Biochemist: The target is a DUF309 domain-containing protein from Nitratifractor: MPRENEDLDGALRAFCHCLSRGEFFEAHEVLEEAWHPLRRRNDPLASPVKGLINAAIAFEHLRRKRPKSRRVAAMAMEGYLKRIRREKRLDAAYELVESLRRSWEI

The starting nanobody, numbered sequentially along its chain, is: QVQLQESGGGLVQAGGSLRLSCATSTHIGDQFLMAWFRQAPGKEREFVAVLMVIIGSTDYANSVKNRFTISRDNAKNTVYLQMNSLKPEDTAVYYCAAASVAGRPRYPESYDNWGQGTQVTVSS

Modelled complex:
Amino acid sequence: MPRENEDLDGALRAFCHCLSRGEFFEAHEVLEEAWHPLRRRNDPLASPVKGLINAAIAFEHLRRKRPKSRRVAAMAMEGYLKRIRREKRLDAAYELVESLRRSWEI
Amino acid sequence: QVQLQESGGGLVQAGGSLRLSCATSTHIGDQFLMAWFRQAPGKEREFVAVLMVIIGSTDYANSVKNRFTISRDNAKNTVYLQMNSLKPEDTAVYYCAAASVAGRPRYPESYDNWGQGTQVTVSS
């Protein structure tokens, strides 16, 4: 199964690339594609990866600046916060998400 | 490969201000992250501030939040660190750093180019 680990790591790099560019919708899409196989096989990483997807969704709501955007974003962000797990493979994504949370005050 | 040159360091009394400059040899937009780190004698290099270049977001170490501001001037290919309300604890060599790929903004290993540093000394 060597491609599965490379697929997740590649998806995490693309996720960070998208976050750094403000491409939050695409960030959620690339990680969601890698998430489905994790969920299907009950991989322990499925939960924290879903958390990162939720963070991208939260930032996308904030970017759109619609009525109630902060409330909807806060709900998605709770999905991220409750799924945080220590995992070195996710460190870059976590640190970038946390930097964005501080910048956007969410 | 980008080259970084810091300037603006010096000696200042506590409560004073300094502005550091980081001149880059290429357009700032070629980078994902531009950051300032600092290192006091006998201590590890410490994160100060980061500009996430494309999106324009910034982040700060807690110890400098609301006193320091990272900014840029695209026309001059220069990143700045405005340092206000300086304290003796801010005494350090300040380094400008750039990352050509997305990475961990607060982590020195994410940065693939570094300046030579500029000394900031804050007297009591």

Structural biologist: Every structure and binding outcome we discuss is a computed prediction, not a measurement.

Biochemist: The first round swaps the binder's phenylalanine 32 to tryptophan and arginine 104 to glutamate. Is predicted binding stronger or weaker?

Structural biologist: Much weaker. Phe32 in CDR1 rests against the target's His17 and Ser20, while Arg104 in CDR3 forms a salt bridge with target Glu95. The variant has no reliable pose. Charge repulsion is a plausible cause, but the larger ring could also contribute.

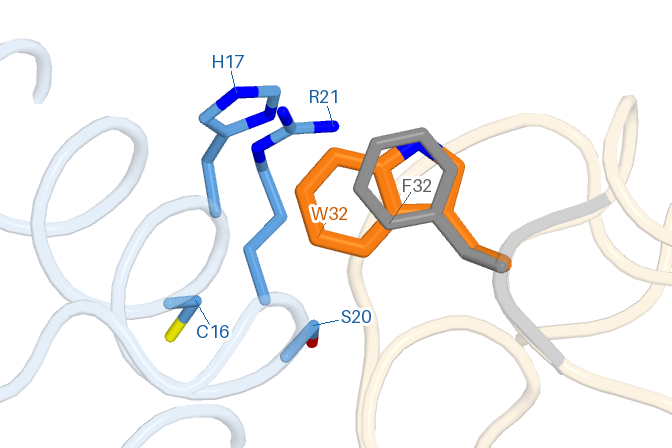
Phenylalanine 32 to tryptophan, overlaid on the earlier pose, with the old side chain gray, the new one orange, and target Cys16, His17, Ser20 and Arg21 blue. Dashes in these pictures mark polar contacts in a single prediction; the description keeps to bonds found in a majority of the models.

Biochemist: Would isoleucine 54 to threonine with isoleucine 55 to tryptophan hurt the binder's grip?

Structural biologist: Yes, predicted binding falls sharply. In CDR2, Ile54 lies against target Arg21, and Ile55 against target Gly22 and Phe24. No dependable arrangement emerges after the swaps. Threonine may offer too little nonpolar surface, or tryptophan too much bulk.

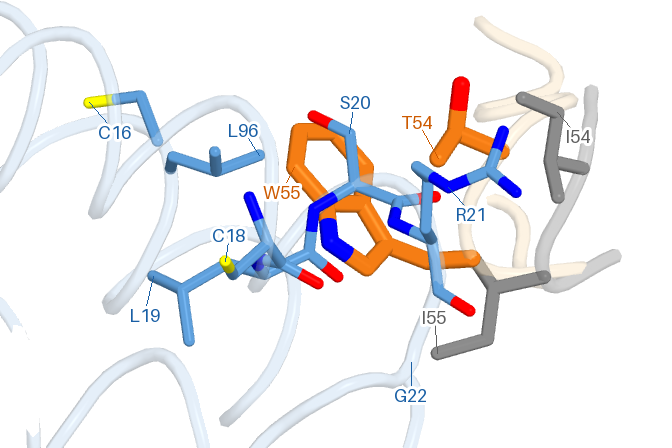
Isoleucine 54 to threonine and isoleucine 55 to tryptophan, overlaid on the earlier pose near target Ser20, Arg21 and Gly22.

Biochemist: Is proline 105 to tyrosine predicted to strengthen or weaken binding?

Structural biologist: To weaken it greatly. This CDR3 proline sits against Glu95 and Leu96 on a target helix, and the tyrosine variant cannot be placed with confidence. Proline is compact and restricts the backbone, so the swap may both crowd the helix and loosen the loop.

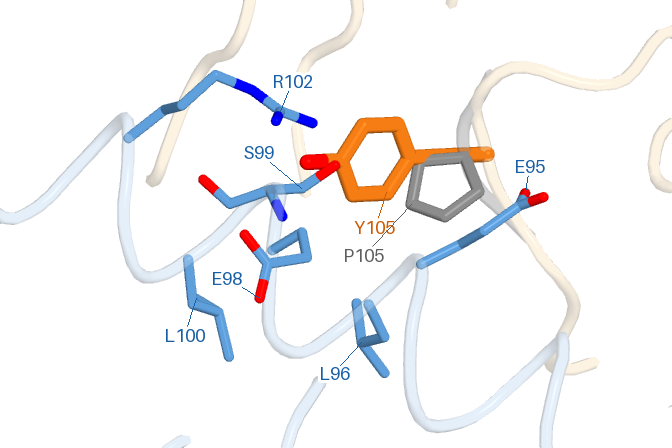
Proline 105 to tyrosine, overlaid on the earlier pose near target Glu95, Leu96 and Ser99.

Biochemist: Would isoleucine 55 to valine with arginine 106 to glutamate count as affinity maturation?

Structural biologist: No, predicted affinity erodes badly, so the starting design stays. The binder's Arg106, in CDR3, lies near target Arg102, and an opposite charge might seem a better partner. Yet with that reversal and a shorter side chain at 55, the pose becomes uncertain. The contacts don't explain why.

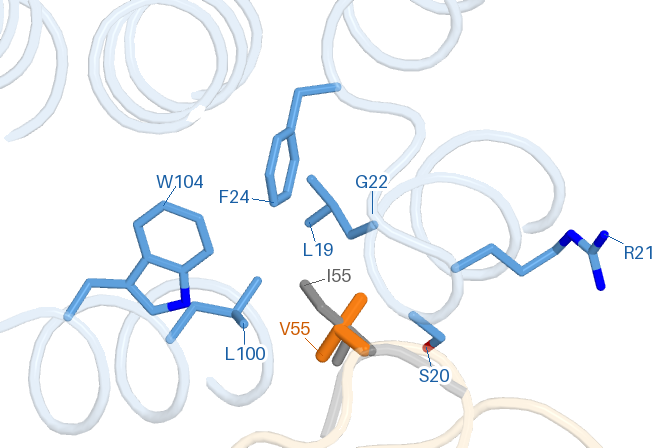
Isoleucine 55 to valine, overlaid on the earlier pose near target Gly22 and Phe24.

Biochemist: Suppose I say isoleucine 55 to valine with threonine 58 to serine impairs recognition. True?

Structural biologist: Not true; predicted recognition improves, and this becomes the best design so far. Where Ile55 meets target Gly22 and Phe24, Val55 nestles against Ser20, Arg21, Gly22 and Leu100, with a backbone-to-backbone hydrogen bond to Ser20. Binder Ser58 keeps threonine's backbone hydrogen bond to target Ser103, while CDR3 gives up some packing on target Cys16, Asp91 and Glu95. Smaller side chains may let CDR2 settle closer, though neither swap can take the credit alone.

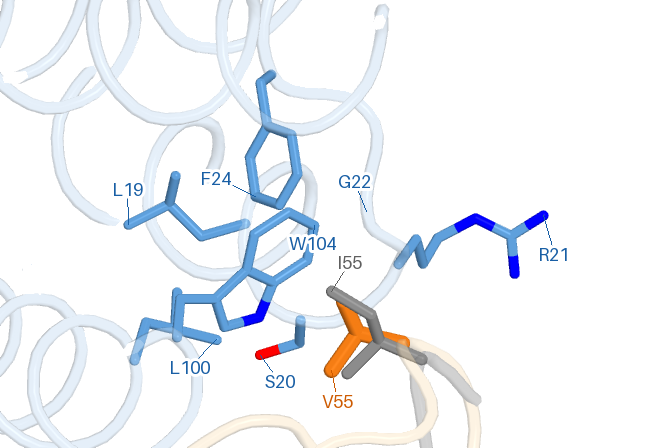
Isoleucine 55 to valine, among target Ser20, Arg21, Gly22 and Leu100.

Biochemist: Building on that, what's the predicted effect of serine 58 to leucine?

Structural biologist: Negative, and strongly so. The backbone hydrogen bond to target Ser103 survives, but leucine adds no contact, and binder Val55 loses touch with target Arg21. A bulky side chain may disturb the loop, although these small changes hardly account for so large a drop.

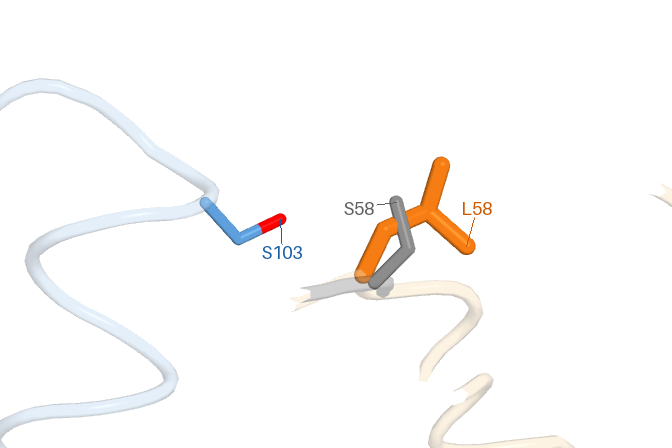
Serine 58 to leucine, beside target Ser103.

Biochemist: With arginine 106 to tyrosine, is binding stronger or weaker?

Structural biologist: Far weaker in the prediction. The swap removes a positive charge near target Arg102, yet leaves no trustworthy pose. The binder's arginine may matter for something other than direct contact, perhaps the shape of CDR3.

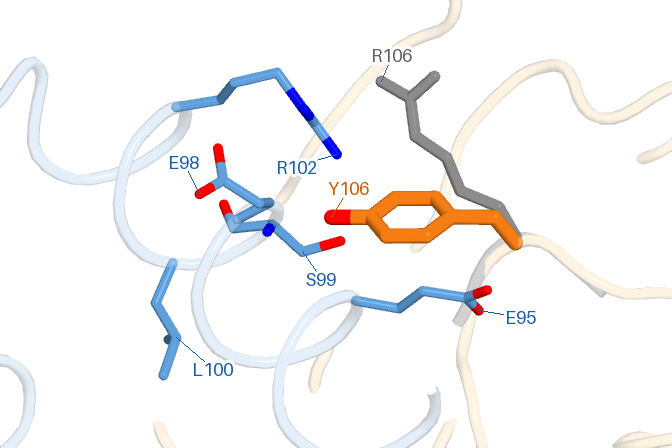
Arginine 106 to tyrosine, overlaid on the earlier pose near target Glu98, Ser99 and Arg102.

Biochemist: Would serine 57 to threonine with tyrosine 107 to valine hurt the grip?

Structural biologist: No, predicted binding holds about steady, and neither swap is kept. In CDR2, Ser57 hydrogen-bonds to target Trp104; threonine bonds to target Ser103 instead and leans on both. In CDR3, Tyr107 hydrogen-bonds to target Glu95 and lies against it, whereas valine only grazes it. Binder Val55 also loses its backbone bond and some packing. The gains and losses may cancel.

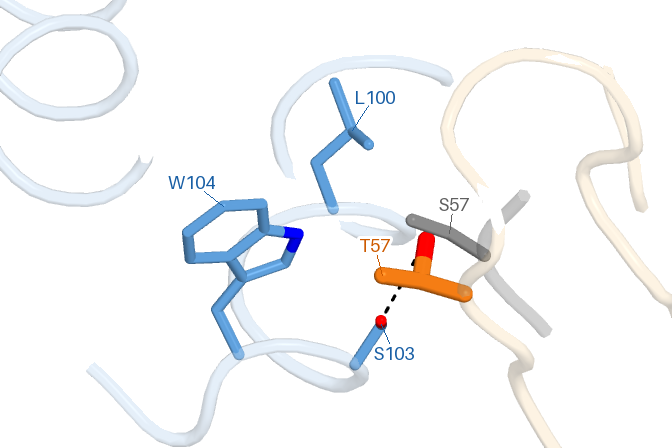
Serine 57 to threonine, beside target Leu100, Ser103 and Trp104.

Biochemist: Is valine 55 to glutamate expected to strengthen or weaken binding?

Structural biologist: To weaken it severely. Valine fits between the target's Ser20 to Gly22 stretch and Leu100, and the glutamate variant finds no convincing pose. Tucking a charge in there probably means shedding water without adequate compensation.

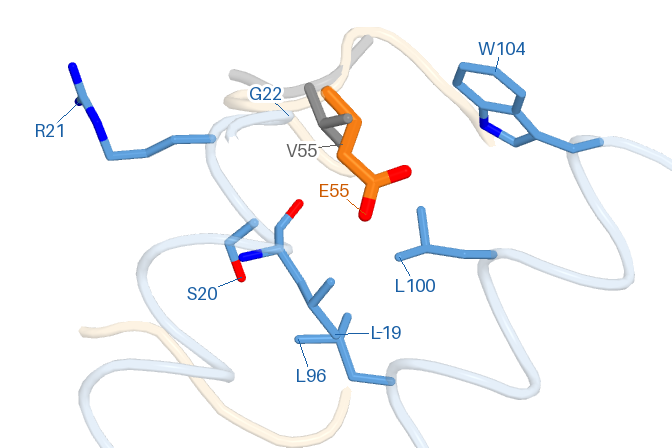
Valine 55 to glutamate, overlaid on the earlier pose near target Ser20, Gly22 and Leu100.

Biochemist: Would serine 58 to threonine with tyrosine 107 to proline mature affinity?

Structural biologist: No, modelled affinity declines. The binder adopts a different pose, in which neither new residue holds a steady contact, so their hydrogen bonds to target Ser103 and Glu95 are gone. Proline lacks tyrosine's hydroxyl and may bend CDR3, but its effect can't be separated from threonine's.

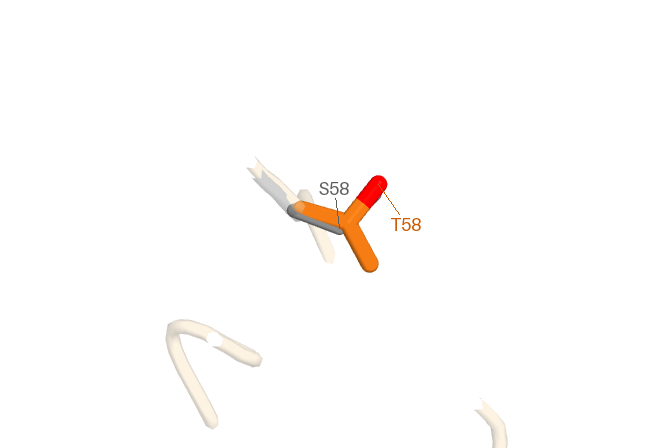
Serine 58 to threonine, with the old binder overlaid on the new pose and no target residue close enough to draw.

Biochemist: True or false: isoleucine 54 to glutamine with arginine 106 to tryptophan impairs recognition.

Structural biologist: True, predicted recognition suffers greatly. Binder Ile54 rests on target Arg21 and binder Arg106 sits near target Arg102, but the variant's placement is unreliable. A polar amide may suit the nonpolar stem of Arg21 poorly, or CDR3 may not accommodate tryptophan.

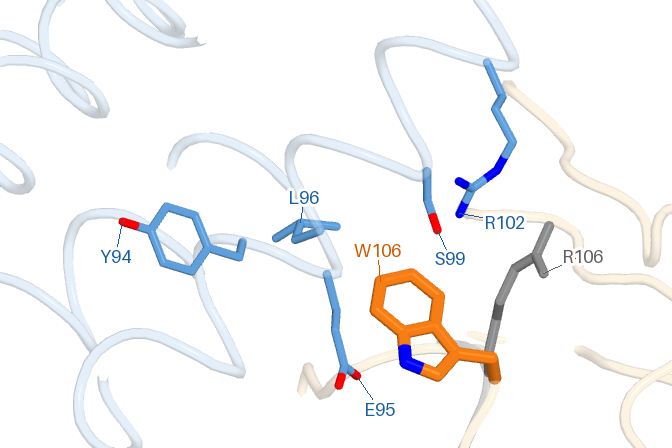
Arginine 106 to tryptophan, overlaid on the earlier pose near target Glu95, Ser99 and Arg102.

Biochemist: What does arginine 104 to glutamine do to binding?

Structural biologist: Negative, by a wide predicted margin. Arginine lies along target Ala92 and Glu95 and forms a salt bridge with the latter. Glutamine is shorter and neutral, and gives no clear pose. Since this swap comes alone, it suggests that arginine's charge, reach or both matter at this acidic patch.

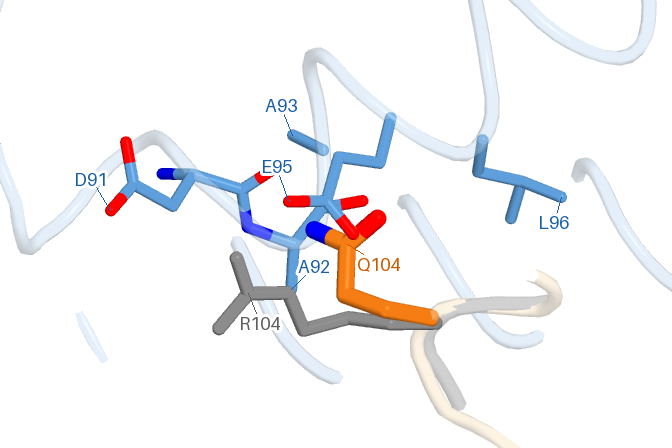
Arginine 104 to glutamine, overlaid on the earlier pose near target Asp91, Ala92 and Glu95.

Biochemist: Stronger or weaker for serine 57 to glycine?

Structural biologist: Stronger, as modelled, making this the best design so far. Serine's hydrogen bond to target Trp104 disappears, and glycine only brushes target Ser103 and Trp104. However, binder Val55 trades its contact with target Arg21 for Phe24 and Trp104, while binder Phe32 picks up Arg21. Glycine's backbone freedom may let the loop seat valine against those aromatic rings, outweighing the lost bond.

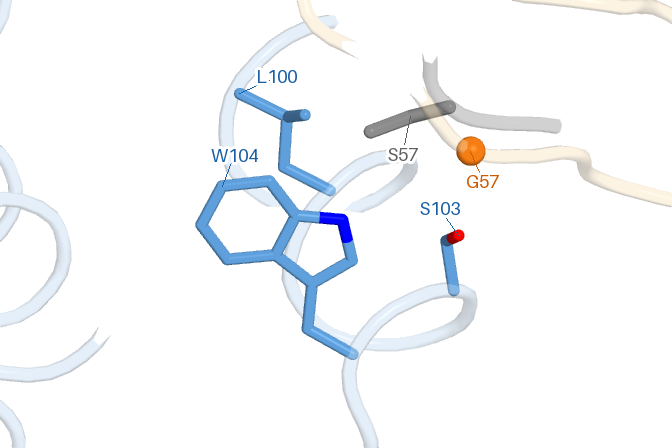
Serine 57 to glycine, beside target Leu100, Ser103 and Trp104.

Biochemist: Would adding phenylalanine 32 to leucine and tyrosine 107 to arginine hurt the grip?

Structural biologist: No, it is predicted to improve, and both swaps join the best design so far. Phe32 touches target His17, Ser20 and Arg21, while leucine keeps only Ser20. Tyr107 by now just rests against target Glu95, and arginine makes a salt bridge there. Elsewhere, binder Arg104 gains a salt bridge to target Asp91, binder Ala102 meets target Cys16, and binder Pro105 meets target Ser99. Better charge pairing is a plausible reason, but the smaller leucine could also help CDR3 approach.

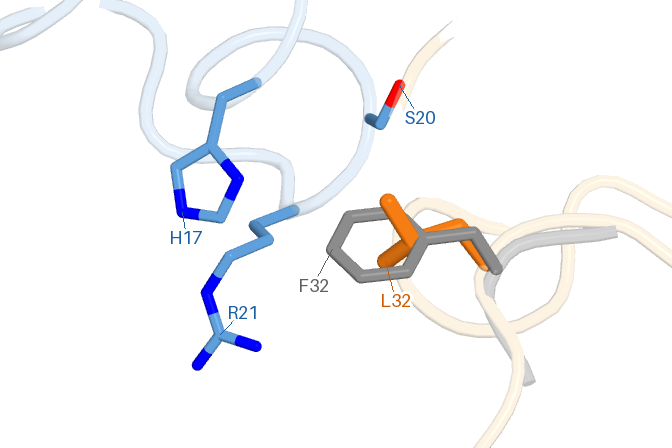
Phenylalanine 32 to leucine, beside target His17, Ser20 and Arg21.

Biochemist: Is aspartate 59 to serine predicted to strengthen or weaken binding?

Structural biologist: To weaken it drastically. This CDR2 aspartate hydrogen-bonds to target Ser99 and forms a salt bridge with target Arg102, fitting against both. With serine, no pose is dependable. A short neutral side chain probably cannot replace a carboxylate that serves both partners.

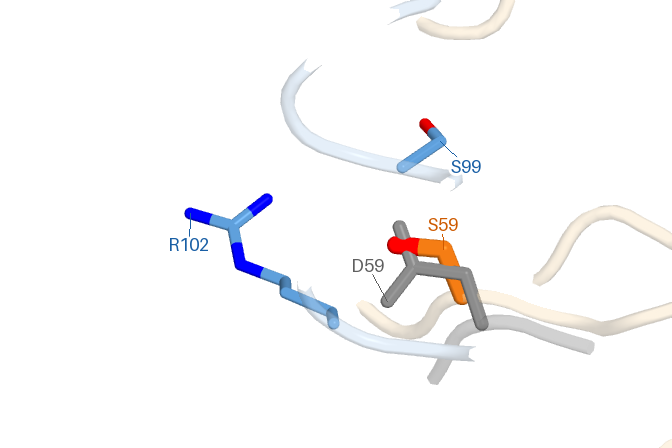
Aspartate 59 to serine, beside target Ser99 and Arg102.

Biochemist: Would glycine 56 to tryptophan be an affinity-maturing swap?

Structural biologist: No, computed affinity drops. Gly56 in CDR2 makes a backbone hydrogen bond to target Trp104, whereas the new tryptophan finds no lasting contact. Its neighbour Val55 also loses its bond to target Ser20 and its packing against Ser20 and Gly22. The loop probably needs glycine's small size or flexibility here.

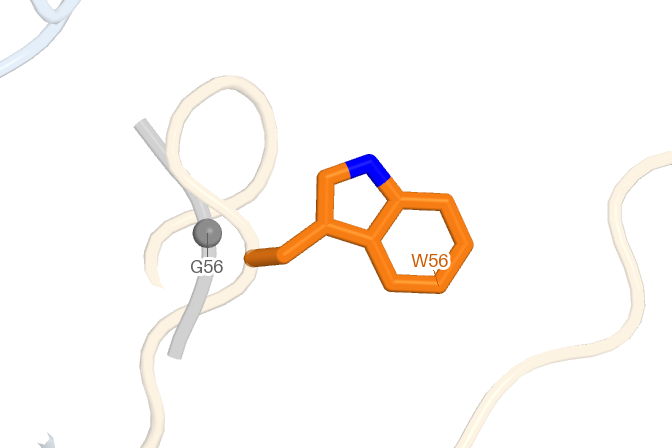
Glycine 56 to tryptophan, with no target residue close enough to draw.

Biochemist: Valine 55 to isoleucine with arginine 106 to glutamate would impair recognition. True?

Structural biologist: True, and heavily, by prediction. Val55 bonds to the backbone of target Ser20 and also touches Gly22, Phe24, Leu100 and Trp104, while binder Arg106 remains near target Arg102. The variant has no credible pose. Isoleucine may crowd that site, but every variant replacing Arg106 fares badly, so either swap could be responsible.

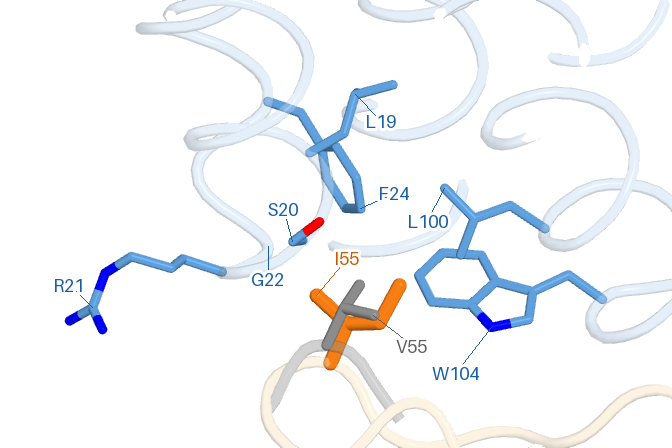
Valine 55 to isoleucine, overlaid on the earlier pose near target Ser20, Phe24, Leu100 and Trp104.

Biochemist: Which design comes out best overall?

Structural biologist: The one carrying phenylalanine 32 to leucine, isoleucine 55 to valine, serine 57 to glycine, threonine 58 to serine and tyrosine 107 to arginine. It is predicted to bind far better than the start, with a confidently modelled interface.

Its sequence is: QVQLQESGGGLVQAGGSLRLSCATSTHIGDQLLMAWFRQAPGKEREFVAVLMVIVGGSDYANSVKNRFTISRDNAKNTVYLQMNSLKPEDTAVYYCAAASVAGRPRRPESYDNWGQGTQVTVSS

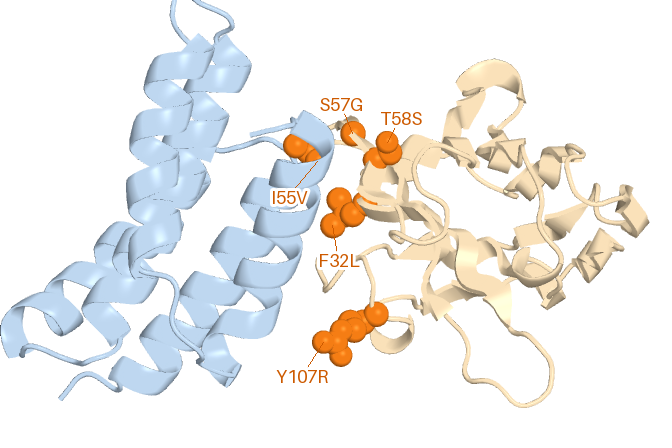
The whole final complex, with the target pale blue, the binder pale orange and the side chains that differ from the start as orange spheres.

Biochemist: So what does this target want from a binder?

Structural biologist: The predictions favor a compact CDR2. Nonpolar Val55 fits among target Phe24, Leu100 and Trp104, supported by binder Met52 against target Ser99 and Leu100, and binder Ile54 against target Arg21. The binder's Val55, Gly56 and Ser58 make backbone hydrogen bonds to target Ser20, Trp104 and Ser103 respectively, with glycine preferred at 57. In CDR1, Leu32 rests on target Ser20.

They also favor matched charges: binder Asp59 opposite target Arg102, and binder Arg104 and Arg107 at the target's acidic patch of Asp91 and Glu95. The binder's Pro105 is best retained, as is Arg106 despite its positive neighbour.

They argue against bulky replacements at binder positions 56, 58 and 105, a negative charge at 55, and removing the charges at 59 or 104.